Q: The target is a SpoVT-AbrB domain-containing protein from unclassified Candidatus Gracilibacteria.

Target sequence: MSKDLNLKIYGLTTVGAKGQVIIPKELRNDLNVKVGVEFKVFLVEKVAFGILEKNKIKKPKSILELENYGDINIGTKFQFVIPSNIRKKLNINPGDSLIVIGKGGKGIGFIKNDKIEYLLDFIKKQTM

Starting antibody Fv: VH: QVQLQESGPGLVAPSQSLSITCTVSGFSLTNSAINWVRQPPGKGLEWLGMINMYGGTAYNSALKSRLSISKDNSKSQVFLKMNSLHTDDTARYYCARAIFHPMKYWGQGTTVTVSS VL: DIVLTQSPASLSASVGETVTITCRASGNIRKFLAWYQQKQGKSPQLLVYYTSELADGVPSRFSGSGSGTQYSLKINSLQPDDFGSYYCQHSLKFPYTFGGGTKLEIK

A model of the two together, with the target as the first chain:
């Protein structure tokens, strides 16, 4: 129950030349992420994006506003291409680093370093 | 669609207590914090307090001794209670949903007049 | 408690002008600052959060900036619909506080 509300920082991922990122190994293991599984991609409050496995989406519960941006597949190296409209909205460019966050064994979030403090502080105040 | 609506007594005598109800729809109080803000006629906004998803609260320092915020998750209602009213407590009272943004979704507000 | 001082308290400007409203904090608020617009008779509406992030549906002629104790809201190419009151608000720590407001009147 409380595990579904806990956030864990899994480190950094670097945006590749085609706008792709790799899911960190510890996160893949913790969330049992498999190659070829489809995910829905969400814009999160104009500061981050997240992915949630398609077969787990009925009515996602979130303290954050989510805007659906379609589907992605996890490649053989646990990579996916960030949708171009998300990259434009969040000003994500090749070479950028994103902080990778797991949420309670359900979703995976990606946020630029200069926005992480705001997000974590907001969540802390929601759960204090 | 996210909605908040305040309901209060309208007119209250000094020294009495104020109770305002914020009824929400389109989201769950178990996933969101609610802030209370008031605005005296012709004046600025004043933050009163908040209640988070777990029932934790924080209050305006000057008003803390007179304020109480509580909620009923099953009824989708948040309650503001203020004791020992003064005429200076005359204001429009708002509830607002804070999620990622500080206060993105606001109710229409309810006017409370404190007068003998 | 963090005190926010807005200036000017009021101003008048013509359509098409650019205006800047400032908000000074009594201590470092580390960019935890939002701006709200309130049109007469209406509820406040969020314009900007975390100093410079525009809320959904807010025109790009609005922009926020600042750091530390000094913050500003800039409105380019002022439109008739922009008149009303503007408030800054910090969310560094509880209690949250608002600035005193800036009333913007269109000439």
């Amino acid at each position: 129950m409380s595990k579904d509300l806990n956030l864990k920082i899994y480190g950094l991922t670097t945006v590749g030349a085609k706008g792709q990122v790799i899911i960190p190994k510890e996160l893949r293991n913790d969330l049992n992420v498999k190659v070829g599984v489809e995910f829905k991609v969400f814009l999160v409050e104009k500061v981050a994006f997240g992915i949630l496995e398609k077969n787990k989406i009925k009515k996602p519960k979130s303290i954050l506003e989510l805007e659906n941006y379609g589907d992605i597949n996890i490649g053989t190296k646990f990579q996916f291409v960030i949708p171009s409209n998300i990259r434009k909205k969040l000003n994500i460019n090749p070479g950028d680093s994103l902080i990778v966050i797991g949420k309670g064994g359900k979703g995976i979030g990606f946020i630029k370093n200069d926005k992480i403090e705001y997000l974590l502080d907001f969540i802390k105040k929601q759960t204090m | 669609q996210v909605q908040l609506q305040e309901s209060g007594p309208g007119l209250v005598a000094p020294s009495q207590s104020l109770s305002i109800t914020c009824t929400v729809s389109g989201f769950s109080l178990t996933n969101s914090a609610i802030n209370w803000v008031r605005q005296p006629p012709g004046k600025g906004l004043e933050w009163l307090g908040m209640i988070n998803m777990y029932g934790g609260t924080a209050y305006n320092s000057a008003l803390k001794s007179r304020l109480s915020i509580s909620k009923d998750n099953s009824k989708s209602q948040v309650f503001l209670k203020m004791n020992s009213l003064h005429t200076d407590d005359t204001a429009r009272y708002y509830c607002a949903r804070a999620i990622f943004h500080p206060m993105k979704y606001w109710g229409q507000g309810t006017t409370v007049t404190v007068s003998s | 408690d963090i005190v926010l001082t807005q200036s000017p308290a009021s101003l008048s400007a013509s359509v098409g002008e650019t205006v800047t409203i400032t908000c000074r904090a009594s201590g470092n608020i580390r960019k935890f600052l939002a701006w709200y617009q309130q049109k007469q008779g209406k509820s406040p509406q969020l314009l900007v959060y975390y100093t410079s992030e525009l809320a959904d549906g807010v025109p790009s002629r609005f922009s926020g900036s600042g750091s530390g104790t000094q913050y500003s809201l800039k409105i380019n190419s002022l439109q008739p619909d922009d008149f009303g009151s503007y408030y800054c608000q910090h969310s560094l720590k509880f209690p949250y506080t608002f600035g005193g407001g800036t009333k913007l009147e269109i000439k």

A: All structures and binding effects here are computational predictions, not experimental measurements.

Q: Numbering each chain sequentially, explain what HC M53I with LC Y49F does to binding.

A: The pair enhances predicted binding and becomes the baseline. The starting design has no reliable pose to compare, but now HC Ile53 in CDR-H2 meets target Ile63 and Gln126, while LC framework Phe49 rests against target Tyr118. Either could be responsible.

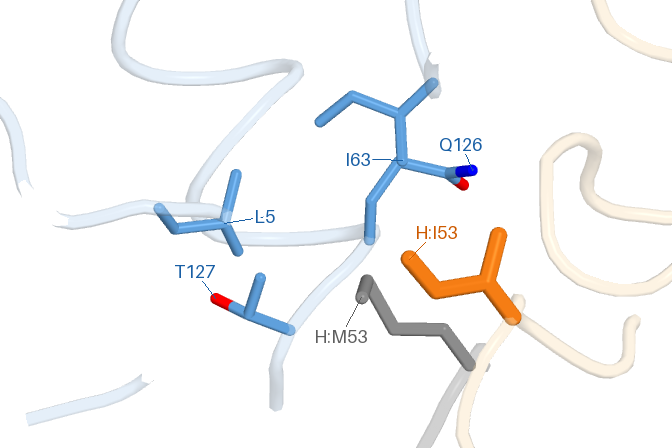
HC M53I near target Ile63 and Gln126, with the old side chain gray, the new orange and target residues blue. Dashes in these pictures mark polar contacts in a single prediction; a bond that most other predictions lack is treated as absent in the text.

Q: Rate HC F100L, in CDR-H3.

A: Highly beneficial, most likely, so it is kept. Like phenylalanine, leucine contacts target Glu45, Val47, Tyr118, Leu119 and Phe122. It gives up Leu64, but its backbone now hydrogen-bonds to Glu45 and Tyr118, and HC Ile53 and Ala98 gain bonds to target Gln126. A slimmer side chain may seat the loop better on this largely hydrophobic patch.

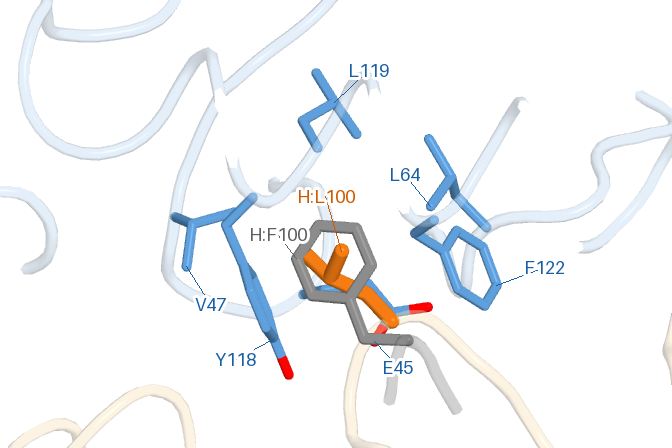
HC F100L among target Val47, Tyr118, Leu119 and Phe122.

Q: Does LC Y50N push affinity up or down?

A: Down, by prediction, so the baseline stands. In CDR-L2, Tyr50 hydrogen-bonds to the backbone of target Asp114 and touches Lys115 and Tyr118. Asparagine keeps only Tyr118, probably for lack of reach.

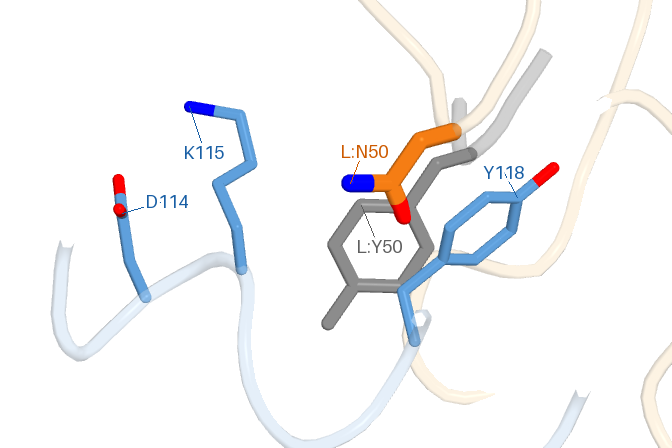
LC Y50N beside target Asp114, Lys115 and Tyr118.

Q: Explain what HC N52Q does.

A: It severely impairs modelled binding, leaving no credible pose, and is dropped. Asn52 in CDR-H2 hydrogen-bonds to the backbone of target Lys125 and Met128. Glutamine offers the same amide, but its extra methylene may spoil that geometry.

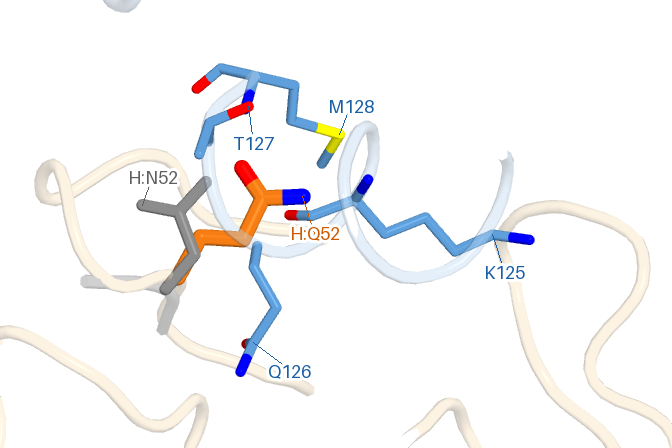
HC N52Q overlaid on the baseline pose near target Lys125 and Met128.

Q: Rate HC L100E with LC F49W, F94W and Y96D.

A: Very harmful, most likely, and discarded. No dependable pose remains. In the baseline, LC Phe49 touches target Val47 and Tyr118, while Phe94 and Tyr96 in CDR-L3 flank target Lys125. Placing HC Glu100 on a hydrophobic patch beside target Glu45 looks costly, though the bulky tryptophans or the aspartate could contribute.

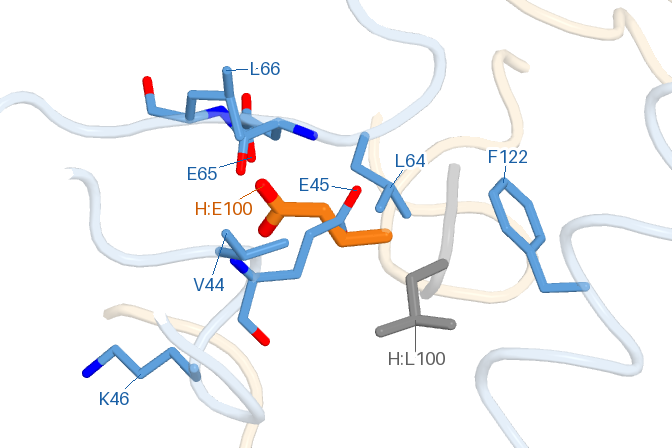
HC L100E overlaid on the baseline pose near target Glu45, Leu64 and Phe122.

Q: Which way do HC N31T, Y54F, L100F and H101S move affinity?

A: Down, in the prediction, so none is kept. Thr31 in CDR-H1 preserves contact with target Ser62, and Phe54 in CDR-H2 with Thr127. However, Phe100 loses the backbone bond to target Glu45, and Ser101 only grazes that residue, where histidine made firm contact. The CDR-H3 changes are plausible causes, though not isolated.

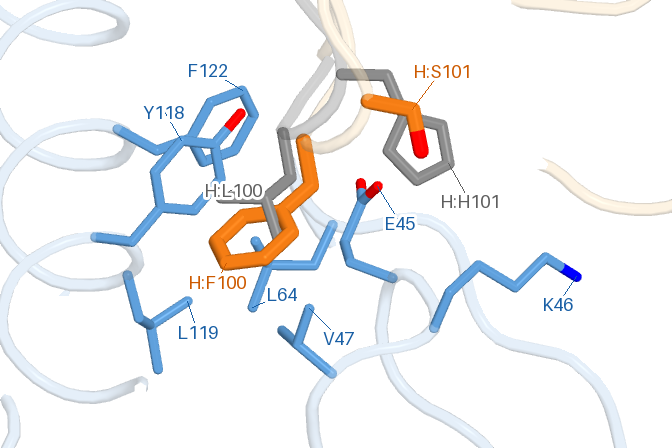
HC L100F and H101S near target Glu45, Tyr118 and Phe122.

Q: Explain what HC L100R does.

A: It greatly impairs predicted binding, with no trustworthy pose, so Leu100 stays. Despite target Glu45 nearby, a charged group probably cannot replace leucine against target Val47, Leu119 and Phe122.

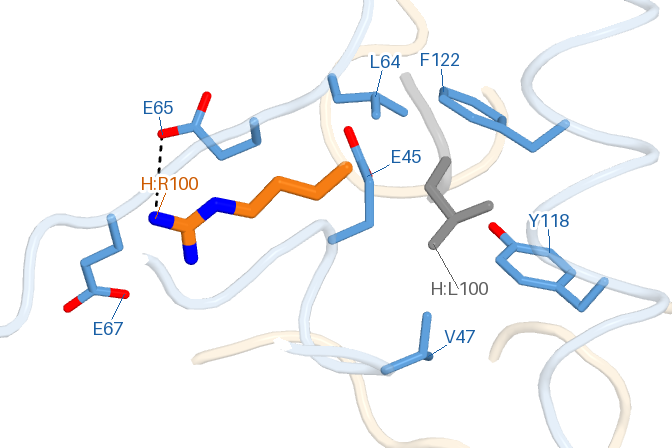
HC L100R near target Glu45, Val47 and Phe122.

Q: Rate HC A58L with R97K.

A: Harmful, most likely, and both are dropped. Leu58 in CDR-H2 improves on alanine's faint contact with target Met128, but Lys97 in CDR-H3 loses arginine's slight touch on Glu65. HC Asn52 also loses its bond to target Lys125, and HC Ile53 its packing against Gln126, suggesting that CDR-H2 shifts.

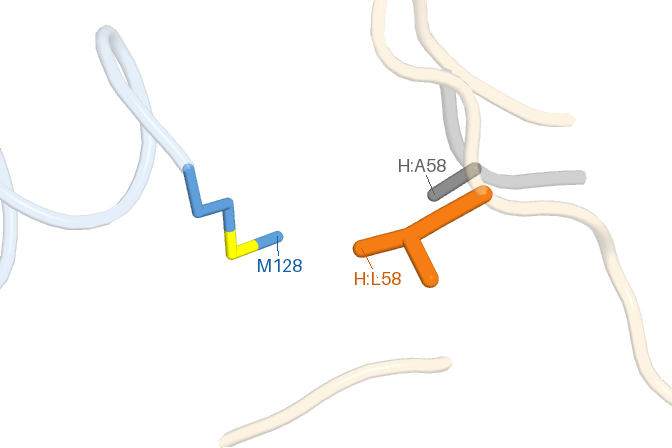
HC A58L beside target Met128.

Q: Do HC Y54K and LC Y96Q together raise or lower affinity?

A: They are predicted to raise it, giving a new baseline. Their own contacts shrink and don't explain this: HC Lys54 keeps target Thr127 but loses Ser2, and LC Gln96 only brushes Lys125. The gain may lie elsewhere. HC Arg97 forms a salt bridge with target Glu65, and HC Asn52 and His101 bond to the backbone of Gln126 and Tyr118 respectively, although other hydrogen bonds disappear.

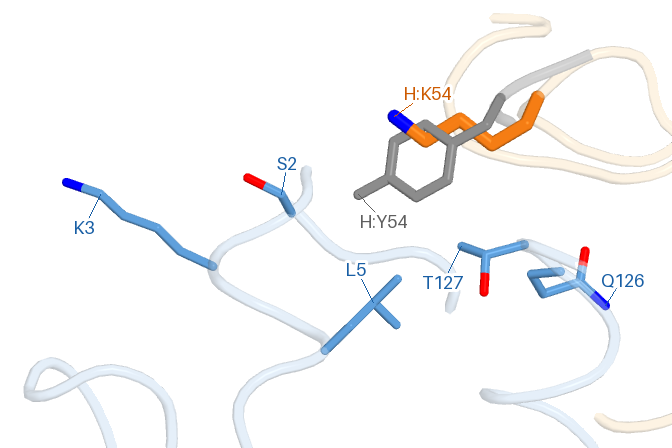
HC Y54K near target Ser2 and Thr127.

Q: Explain what HC I99V and L100M do alongside LC F49Y and T51A.

A: They enhance computed binding, and all are carried forward. HC Val99 still meets target Glu45 and Glu65. Flexible HC Met100 loses Glu45 and Leu64 but retains Val47, Tyr118, Leu119 and Phe122. LC Tyr49, restored, adds contact with target Glu45 and a hydrogen bond to the Lys46 backbone. That bond may help, but no substitution is isolated. LC position 51 has no steady contact either way.

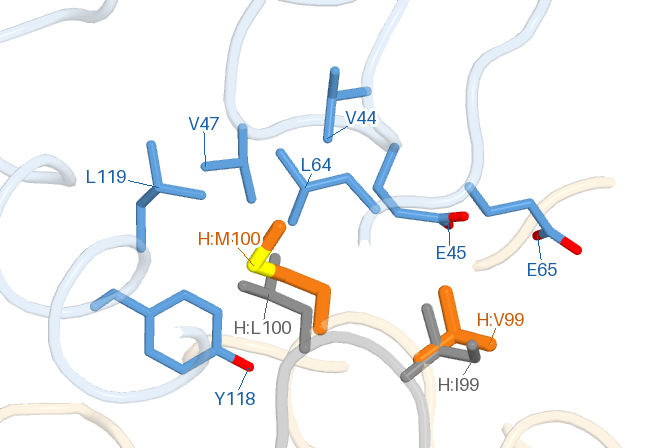
HC L100M and I99V near target Glu45, Val47, Glu65 and Tyr118.

Q: Rate LC F32K with S91P.

A: Very harmful, most likely, so the baseline holds. Phe32 in CDR-L1 lies against target Glu117, Tyr118 and Asp121. Lysine forms salt bridges with both acids but loses Tyr118. In CDR-L3, Pro91 loses serine's backbone bond to target Lys125. The new charge pairs apparently cannot offset the losses.

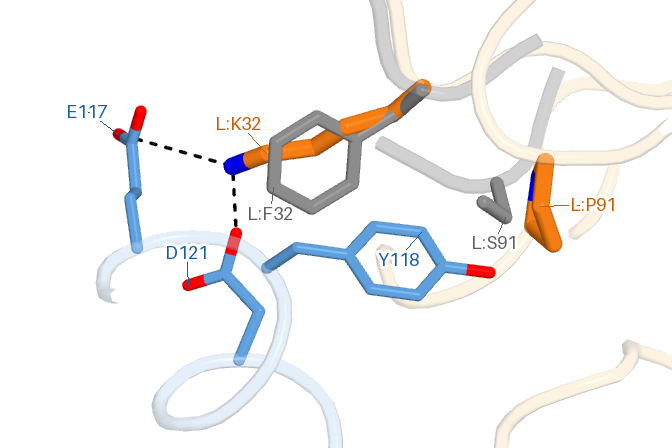
LC F32K and S91P with target Glu117, Tyr118 and Asp121.

Q: Where do HC G56P and LC R30Y take affinity?

A: Far down, by prediction, with no convincing pose, so neither is kept. Tyrosine cannot reproduce the salt bridge from Arg30 in CDR-L1 to target Glu117. HC Gly56 only skims target Met128, but proline could distort CDR-H2.

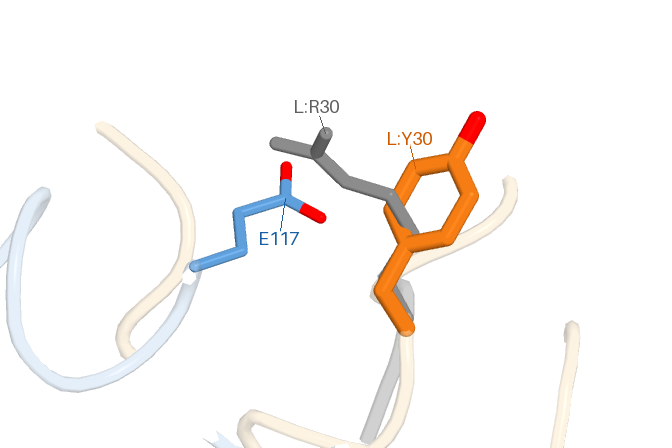
LC R30Y overlaid on the baseline pose beside target Glu117.

Q: Explain what LC Y49R with Y50F does.

A: It sharply impairs predicted binding and is set aside. Arg49 hydrogen-bonds to the backbone of target Glu45 and Lys46 but loses tyrosine's packing. Phe50 keeps target Lys115 and Tyr118 and adds Val47, yet lacks the hydroxyl that bonds to Asp114. HC Met100 also loses its bond to target Tyr118. Both ring and hydroxyl may matter here.

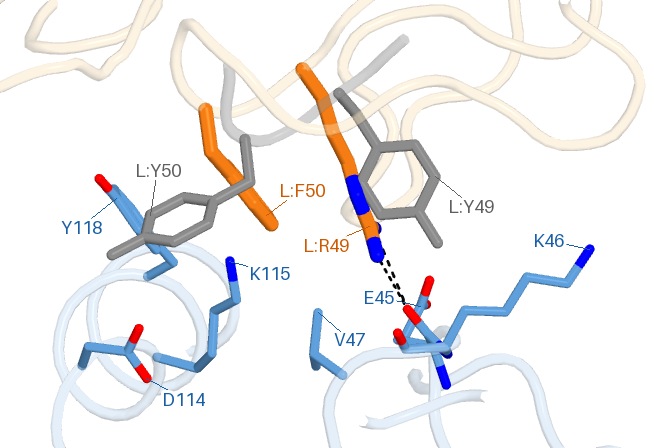
LC Y49R and Y50F near target Glu45, Lys46, Asp114 and Tyr118.

Q: Rate HC M100F with H101S.

A: Very harmful, most likely, and not adopted. Phe100 keeps methionine's contacts and adds target Glu45 and Leu64. Ser101, though, makes no steady contact, whereas histidine bonds to the backbone of target Tyr118 and Phe122 and touches Asp121. HC Lys104 also loses its salt bridge to target Glu45. Losing histidine looks costly, but phenylalanine also fared worse than leucine earlier.

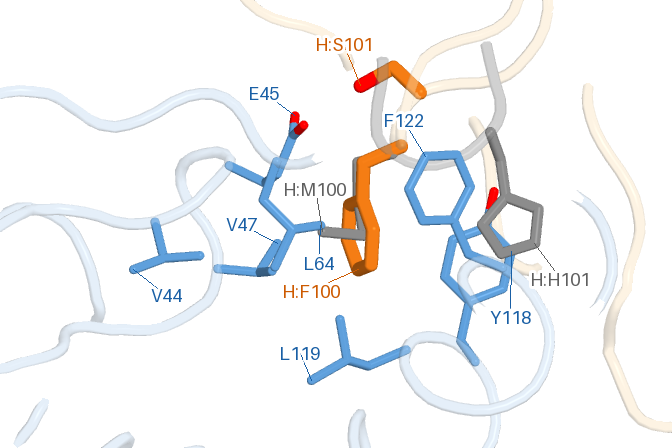
HC M100F and H101S near target Glu45, Tyr118 and Phe122.

Q: Do HC N52V and M100N with LC L54A and L92V push affinity up or down?

A: Far down, the predictions say, without a reliable pose, so all are dropped. HC Val52 cannot make asparagine's side-chain hydrogen bonds, and HC Asn100 brings a polar group to the hydrophobic patch. LC Leu54 in CDR-L2 and Leu92 in CDR-L3 bond to target Lys46 and Lys125 through their backbones, so their replacement is harder to judge.

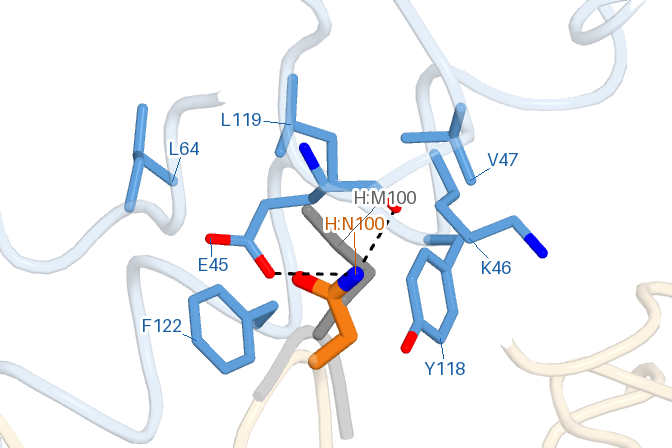
HC M100N near target Val47, Tyr118, Leu119 and Phe122.

Q: Which design is best overall?

A: The baseline carrying HC M53I, Y54K, I99V and F100M with LC T51A and Y96Q. Its predicted binding is far better than the start's, with a confidently modelled interface.

Final sequence: VH: QVQLQESGPGLVAPSQSLSITCTVSGFSLTNSAINWVRQPPGKGLEWLGMINIKGGTAYNSALKSRLSISKDNSKSQVFLKMNSLHTDDTARYYCARAVMHPMKYWGQGTTVTVSS VL: DIVLTQSPASLSASVGETVTITCRASGNIRKFLAWYQQKQGKSPQLLVYYASELADGVPSRFSGSGSGTQYSLKINSLQPDDFGSYYCQHSLKFPQTFGGGTKLEIK

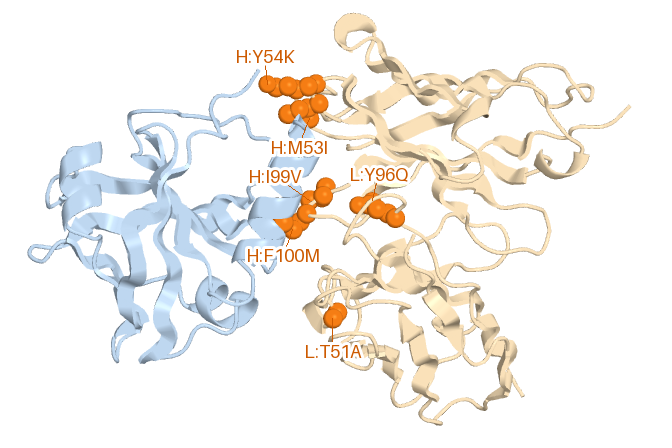
The final complex, with the target pale blue, the binder pale orange and changed side chains as orange spheres.

Q: What does this target want from a binder?

A: The predictions favor methionine or leucine at HC 100, against target Val47, Tyr118, Leu119 and Phe122, with HC His101 bonding to the adjacent helix backbone. They favor HC Asn52 and Ile53 along target Lys125 to Met128, and aromatic LC Phe32, Tyr49 and Tyr50, whose tyrosine hydroxyls can reach the target backbone. Positive charges suit the acidic residues: HC Arg97 and Lys104 near target Glu65 and Glu45, and LC Arg30 near Glu117.

They disfavor arginine or phenylalanine at HC 100, lengthening HC Asn52 and shortening LC Tyr50. With less certainty, since these substitutions came in groups, they also argue against other polar residues at HC 100, serine at HC 101, prolines at HC 56 or LC 91, and trading the rings at LC 32 or 49 for charges.